Substitutions in an antibody Fv against a fimbrial protein from Enterobacter cancerogenus

Target, a fimbrial protein from Enterobacter cancerogenus (possibly one domain of it): MGEVVFPEMAAPDLMLRGQSARAKLVISLKDCSGPTLKNGLRVTFSGSEEQALPGFLALDSGSTASGFAIGLETLAGTQVMFNRPAGATFALNPGSNELILNAWLQTVSGTRVMPGTFIATATATFEYL
Starting antibody Fv, with residues numbered sequentially along each chain: VH: QVQLQQSRAELARPGASVKMSCKASGYGSTRYFLQWVKQRPGQALEWIGYIVIKYGVTKNNQKFKDKATLTADKSSSTAYMQLSSLTSDDSAVYYCARTGKKDEYWGQGTTLTVSS VL: DIVLTQSPAILSVTPGDSVSLSCRASQSIYDFVHWYQQRSHESPRLLITYASNLQSGIPSRFSGNGSGTDFTLNINSVETEDFGMYFCQQILSYPFTFGGGTKLEIK

Predicted structure:
Amino acid sequence: MGEVVFPEMAAPDLMLRGQSARAKLVISLKDCSGPTLKNGLRVTFSGSEEQALPGFLALDSGSTASGFAIGLETLAGTQVMFNRPAGATFALNPGSNELILNAWLQTVSGTRVMPGTFIATATATFEYL
Amino acid sequence: QVQLQQSRAELARPGASVKMSCKASGYGSTRYFLQWVKQRPGQALEWIGYIVIKYGVTKNNQKFKDKATLTADKSSSTAYMQLSSLTSDDSAVYYCARTGKKDEYWGQGTTLTVSS
Amino acid sequence: DIVLTQSPAILSVTPGDSVSLSCRASQSIYDFVHWYQQRSHESPRLLITYASNLQSGIPSRFSGNGSGTDFTLNINSVETEDFGMYFCQQILSYPFTFGGGTKLEIK
């Protein structure tokens, strides 16, 4: 299970800027083997989708913060939408691999950002191509 | 029905460690942020940190980084706080509390007395 | 850390008096403050969220106001059950610090 820790950011700053700084999501794969790994890997993400922001991950109900949702993108800046079959594609090397994505907090337009605690969860599904 | 049941009062010697518990009941209770708060007799509340039982995710007040360790057992819906290297300053009532957007629930508190 | 300074430390009043309790922050916390009541030998009880939002089940004689650095908890016509400690807490940034408290006691 991977964990993303966002840098602390005051609610007014997030509201003013609309987006947080990016935080890395690192997925570690071990024991990748075989000469045929060159076809790559697709990773898709599923979870509770934010109604006001299609393709963004909603905060879990235990959260006290509100007014934003979680976005994912590749290192090239291409958004990886939650609950969509496209996902992200990675090249693999034999042995250990680290799959890296950027996550950020995205404000919902017209909604005040309320500070507090938050967590959001998603399921990553892996498919060799 | 949400309940936070804390473990019994503790008596400990300086230099020892104690581990107290907070059992959360009610549907979905393991997904909430469970706060730990210290209160010395006649004094203000101090925020220690939180844990989310389901995921084991924690955040500690830097003041308590080397004093308090927050853990959880998901299968029993129980959060734990271990206090180490006890001194008389650790004598206090320790509360767990579940925070939500519209409601808040507090445990009854666990009293720790550290004496020689 | 954001410091919350509550004043007065002790407020002695007669039932029926109206009082105001002050909480002052070391930096702007906008309206991101909660107020708690704690009667003797009890767990804290949440009264007000976000400076002014009265919690369900709390008597309407309680109210809160303020923004920025200065916040006030008001109790209109104090009742005997209101005596005890009152704490403010900031929820803008970690650690979510508390004020030192105001003891409301009978004169």
Every structure and outcome here is computed, not measured: the effect of a substitution on binding is judged from a predicted model of the complex and how confident its interface looks.

1. What happens when two heavy-chain substitutions are made together, Y32S in CDR-H1 and K59N in CDR-H2? The pair ranks lower than the starting design, which remains the current lead. In the lead, heavy Tyr32 packs against target Gly62, while heavy Lys59 has no lasting contact. Neither new residue is placed reliably in the model, so their contacts cannot be read. Small, polar serine probably cannot replace tyrosine's packing surface, but the two substitutions are not separated.

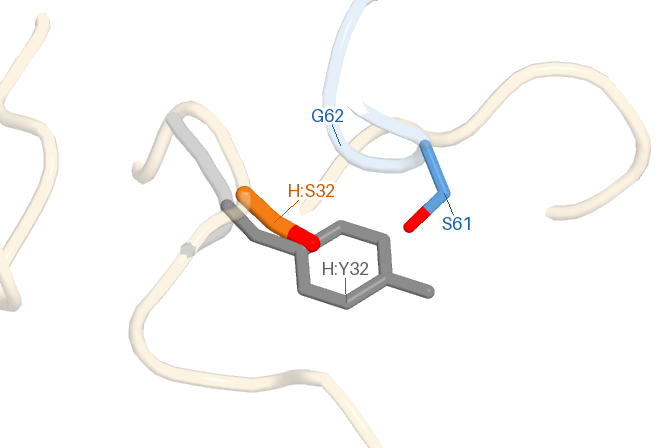
Close-up of heavy Y32S near target Ser61 and Gly62, with the old side chain in gray, the new one in orange and the target's residues in blue. Throughout, dashed lines are the polar contacts of just the one model drawn; a bond that most other predictions lack is treated as absent in the text.

2. Heavy Phe33 is the next residue in CDR-H1. Does F33I, made alone, suit the target? The modelled interaction gets weaker, and the starting design stays in the lead. Phe33 packs on four target residues, Gly62, Thr117, Phe118 and Ile119, whereas Ile33 has no dependable placement. Isoleucine is also greasy, so hydrophobicity alone does not seem to be enough; the likely loss is the broad, flat aromatic ring.

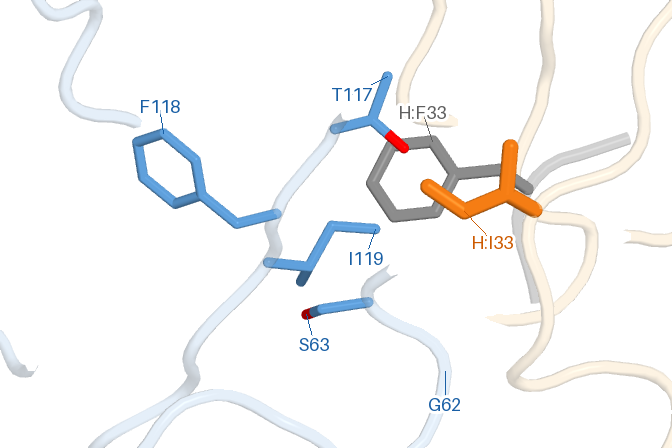
Close-up of heavy F33I, with target Gly62, Ser63, Thr117, Phe118 and Ile119 drawn.

3. Suppose the same heavy position takes proline, F33P, while light-chain CDR-L1 takes arginine, Y30R. How does the combination fare? It is predicted to destabilize the complex, so the lead does not change. Phe33 again gives up its four-residue patch, and light Tyr30 gives up its packing on target Pro12; the model is unsure where either replacement goes. Proline is smaller than phenylalanine and lacks its ring, a plausible cause, though the share owed to Y30R is unknown.

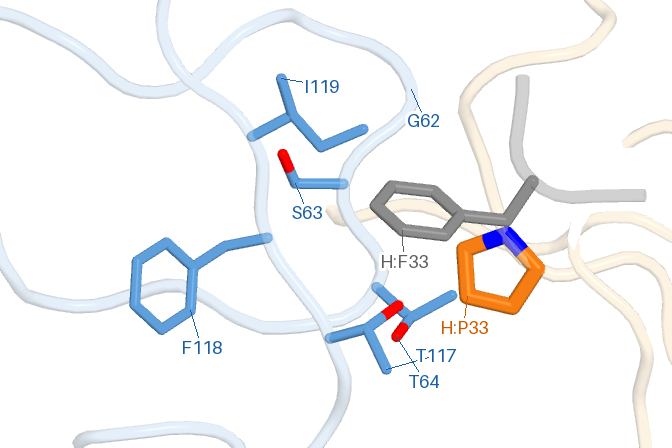
Close-up of heavy F33P, with target Gly62, Ser63, Thr64, Thr117, Phe118 and Ile119 drawn.

4. Now two light-chain tyrosines change at once: Y50G in CDR-L2 and Y94F in CDR-L3. Can the interface manage without them? This design ranks lower, and the starting design is kept. Light Tyr50 packs on target Met114 and its side chain hydrogen-bonds to the backbone of Pro115; light Tyr94 packs on Glu8 and Thr117. Glycine has no side chain to do the work of Tyr50, which may explain much of the loss. Neither replacement is confidently placed, however, and Y94F could also contribute.

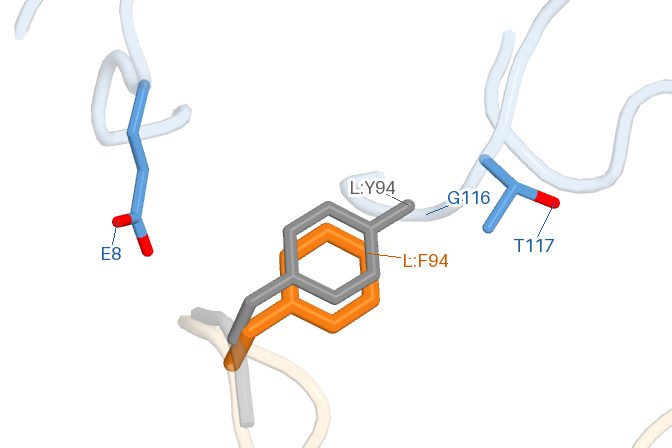
Close-up of light Y94F, with target Glu8, Gly116 and Thr117 drawn.

5. What if CDR-L1 of the light chain receives Y30K and D31E together? The modelled interaction gets stronger, and this design becomes the current lead. Asp31 already forms a salt bridge with target Arg112; Glu31 keeps it and also packs on that arginine. A longer side chain with the same negative charge may account for this. Lys30 exchanges Tyr30's packing on Pro12 for a slight touch on Met15. Elsewhere, heavy Tyr55 gains a hydrogen bond to Glu3 and packing on Val5, while light Phe32 gains Met15 and loses Arg112. The pair shares the credit.

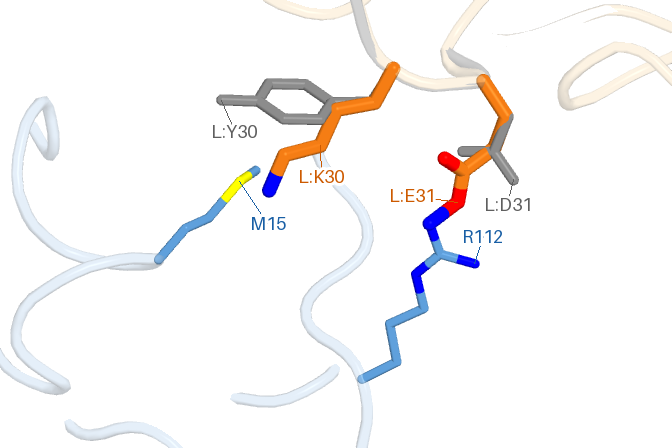
Close-up of light Y30K and D31E, with the old binder laid onto the new pose and target Met15 and Arg112 drawn.

6. With those two substitutions carried forward, what do Y32I and F33K do side by side in heavy CDR-H1? The combination ranks far lower, so the lead from step 5 stands. Before the change, Tyr32 packs on target Gly62 and Phe33 covers Gly62, Thr117, Phe118 and Ile119. Afterward, neither side chain has a placement worth trusting. Lysine brings a charge to a patch that includes the nonpolar Phe118 and Ile119, a likely mismatch, but Y32I may share the blame.

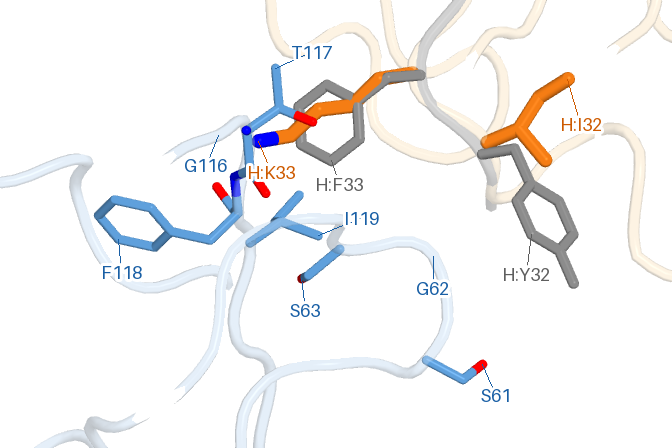
Close-up of heavy Y32I and F33K, with the variant laid onto the earlier design's pose and target Ser61, Gly62, Ser63, Gly116, Thr117, Phe118 and Ile119 drawn.

7. Heavy Lys59 in CDR-H2 can be examined by itself. What does K59T do? It is predicted to destabilize the complex strongly, and the lead is unchanged. That is a large effect for a lysine that only grazes target Glu8 in the lead model. Thr59 is not positioned with confidence. Threonine is shorter and uncharged, so the loss of a positive charge near an acidic residue is a reasonable explanation.

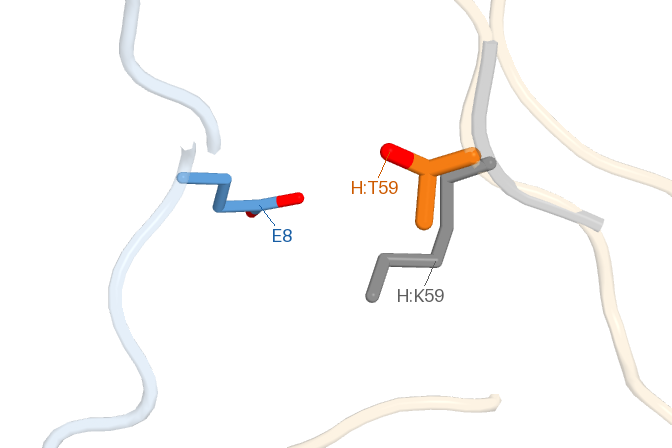
Close-up of heavy K59T, with the variant laid onto the earlier design's pose and target Glu8 drawn.

8. And if the same position receives arginine instead, K59R? This design ranks higher and takes over as the current lead. Where Lys59 merely brushes target Glu8, Arg59 forms a salt bridge with it. The gain outweighs one loss, the packing of heavy Val52 on Ile119. Since this is a single substitution, the improvement belongs to it, and opposite charges meeting at Glu8 probably explain it.

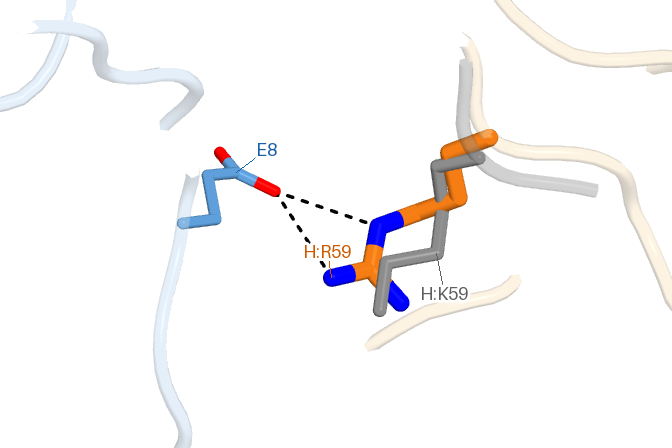
Close-up of heavy K59R, with target Glu8 drawn.

9. Next, heavy K54D in CDR-H2 is paired with light F96M in CDR-L3. How does the complex respond? The modelled interaction gets much weaker, leaving the step 8 design in front. Both original residues make only marginal contacts, Lys54 with target Glu3 and Phe96 with Thr117, and the model is unsure of both replacements. K54D puts a negative charge where a positive one lay near an acidic residue, so repulsion may contribute. Such slight contacts do not fully explain so large a drop.

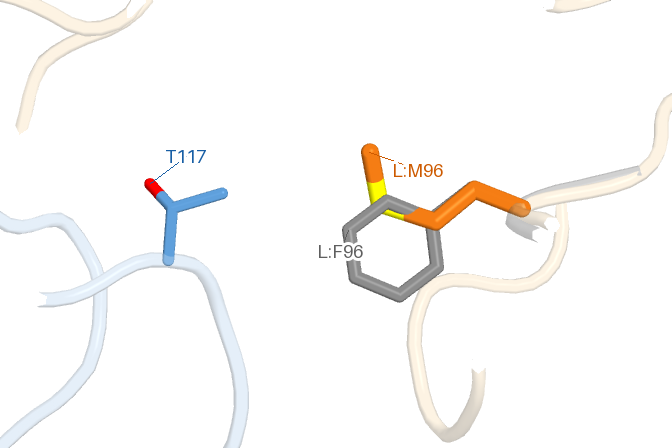
Close-up of light F96M, with the variant laid onto the earlier design's pose and target Thr117 drawn.

10. Can heavy CDR-H3 take G100K while light CDR-L3 takes Y94S? The pair ranks far lower, and the lead holds. Light Tyr94 now both hydrogen-bonds to target Glu8 and packs on it, while heavy Gly100 only skims Thr64. Neither Ser94 nor Lys100 settles into a reliable position. Serine keeps a hydroxyl but lacks the aromatic ring, so lost packing is a fair guess, with the effect of G100K left open.

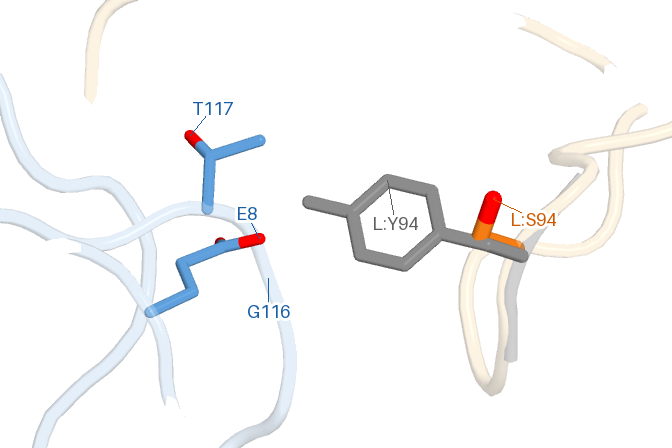
Close-up of light Y94S, with the variant laid onto the earlier design's pose and target Glu8, Gly116 and Thr117 drawn.

11. What follows from heavy K101R in CDR-H3 together with light F96K in CDR-L3? The two are predicted to stabilize the complex, and the design carrying them is the new lead. Lys101 packs on target Ser63 and Thr64; Arg101 keeps that packing and adds side-chain hydrogen bonds to the backbone of Ser63 and Ala65. Arginine can form more hydrogen bonds than lysine, which fits. Light Lys96 loses Phe96's faint contact with Thr117 and gains nothing steady, so the contacts point toward Arg101 without proving its share.

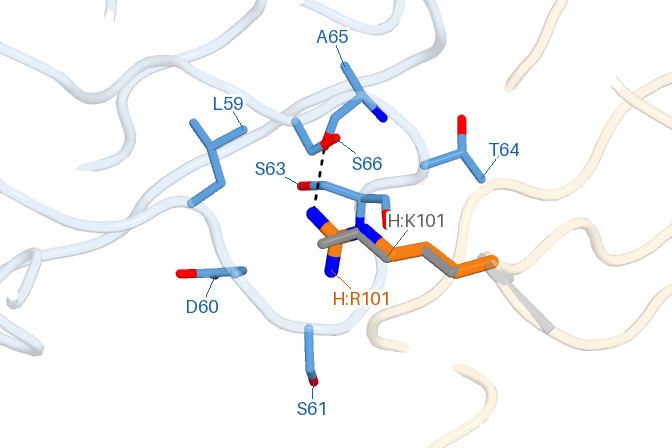
Close-up of heavy K101R, with target Leu59, Asp60, Ser61, Ser63, Thr64, Ala65 and Ser66 drawn.

12. Heavy position 33 comes up again, this time with a larger aromatic residue: F33W, alone. Does the extra size help? The modelled interaction gets much weaker, and the step 11 design remains the lead. Phe33 still packs on target Gly62, Thr117, Phe118 and Ile119, while Trp33 has no clear placement. Tryptophan is aromatic and mostly nonpolar, so its bulk is the likeliest problem.

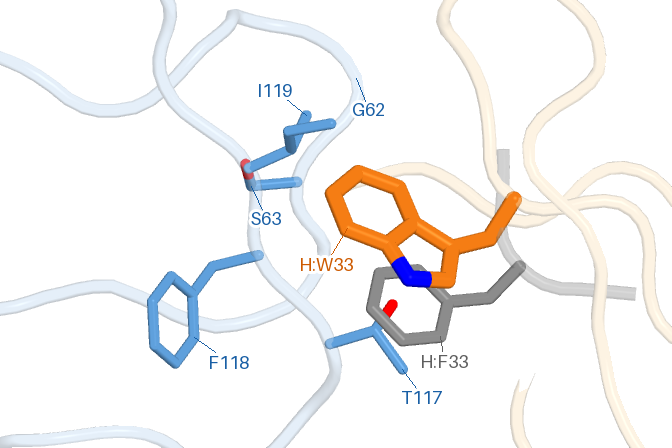
Close-up of heavy F33W, with target Gly62, Ser63, Thr117, Phe118 and Ile119 drawn.

13. Each chain has a tyrosine at position 50. What happens when heavy Y50P and light Y50N replace both? The complex is predicted to be strongly destabilized, so the lead stays put. Heavy Tyr50 hydrogen-bonds to target Glu8 and packs on Glu8 and Thr117; Pro50 holds no steady contact. Light Asn50 only grazes Met114, and the bond to the Pro115 backbone is gone. Heavy Arg59 and light Tyr94 also lose their polar links to Glu8, and heavy Phe33 loses Gly62. New packing by light Leu92 on Pro115 does not compensate. Losing two large aromatic side chains probably matters, in shares unknown.

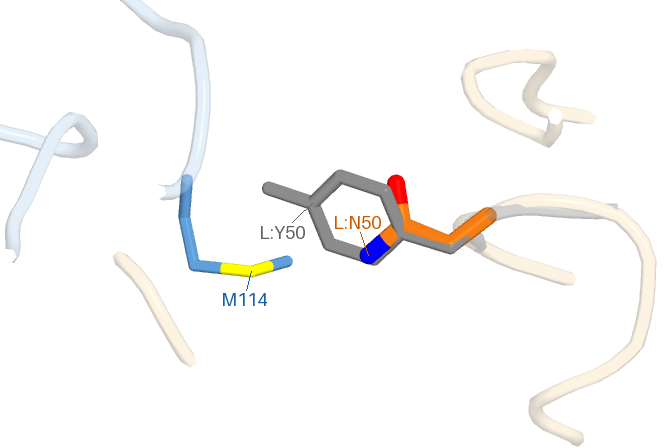
Close-up of light Y50N, with the old binder laid onto the new pose and target Met114 drawn.

14. Finally, heavy CDR-H1 takes Y32K and F33Y together. Is tyrosine close enough to phenylalanine at position 33? This combination ranks far lower, and the lead is kept. Tyr32's packing on target Gly62 and Phe33's wider patch are both put at risk, and neither new residue is modelled with confidence. Tyr33 adds a polar hydroxyl where the patch includes Phe118 and Ile119, which may fit poorly, but Y32K could be equally responsible.

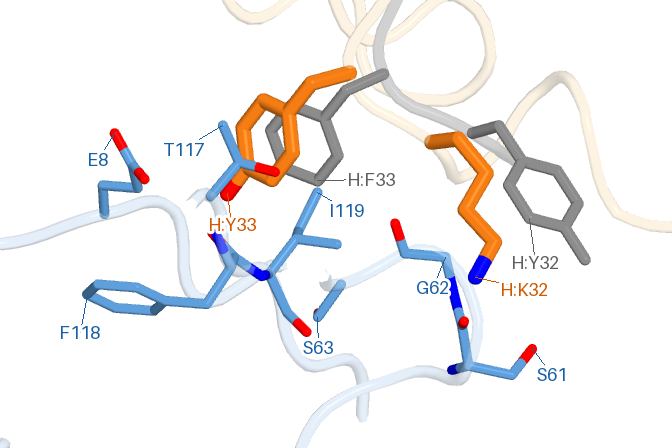
Close-up of heavy Y32K and F33Y, with the variant laid onto the earlier design's pose and target Glu8, Ser61, Gly62, Ser63, Thr117, Phe118 and Ile119 drawn.

The best design overall is therefore the one from step 11, which ranks far higher than the start. It carries heavy K59R and K101R with light Y30K, D31E and F96K.
Final design: VH: QVQLQQSRAELARPGASVKMSCKASGYGSTRYFLQWVKQRPGQALEWIGYIVIKYGVTRNNQKFKDKATLTADKSSSTAYMQLSSLTSDDSAVYYCARTGRKDEYWGQGTTLTVSS VL: DIVLTQSPAILSVTPGDSVSLSCRASQSIKEFVHWYQQRSHESPRLLITYASNLQSGIPSRFSGNGSGTDFTLNINSVETEDFGMYFCQQILSYPKTFGGGTKLEIK

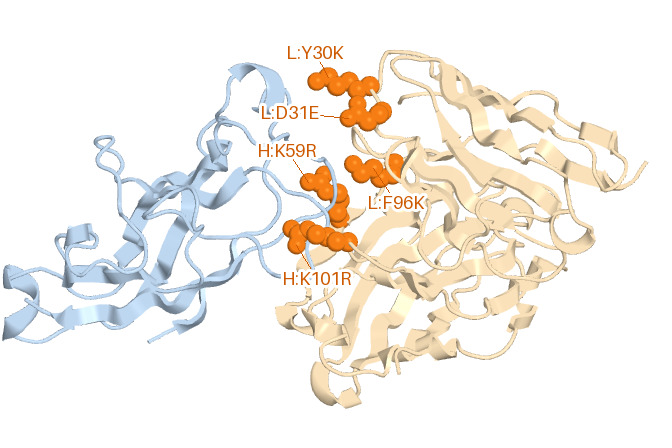
The whole final complex, with the target in pale blue, the binder in pale orange and the side chains that differ from the start as orange spheres.

What, then, does this target want from a binder? The predictions favor phenylalanine at heavy 33, facing target Gly62, Thr117, Phe118 and Ile119. Isoleucine and tryptophan each fail there alone, and proline, lysine and tyrosine fail in company, so both smaller and larger side chains look risky. Heavy Tyr32, on Gly62, is best left alone, although it was never tested by itself.

Around target Glu8, the predictions favor a positive charge at heavy 59, with arginine ahead of lysine and threonine poor. They also favor keeping heavy Tyr50 and light Tyr94, which hydrogen-bond to Glu8 and pack on it, though both were changed only alongside other residues. Adding negative charge near Glu3 or Glu8 seems unwise, on the limited evidence of K54D.

At Arg112, an acidic residue at light 31 suits the charge, and glutamate appears in the better design. Light Tyr50 seems worth keeping for Met114 and the Pro115 backbone. At heavy 101, arginine looks favorable beside Ser63, Thr64 and Ala65. Light 30 and 96 carry little of the modelled contact, and lysine is tolerated at both in the final design, but its own effect at either position remains unresolved.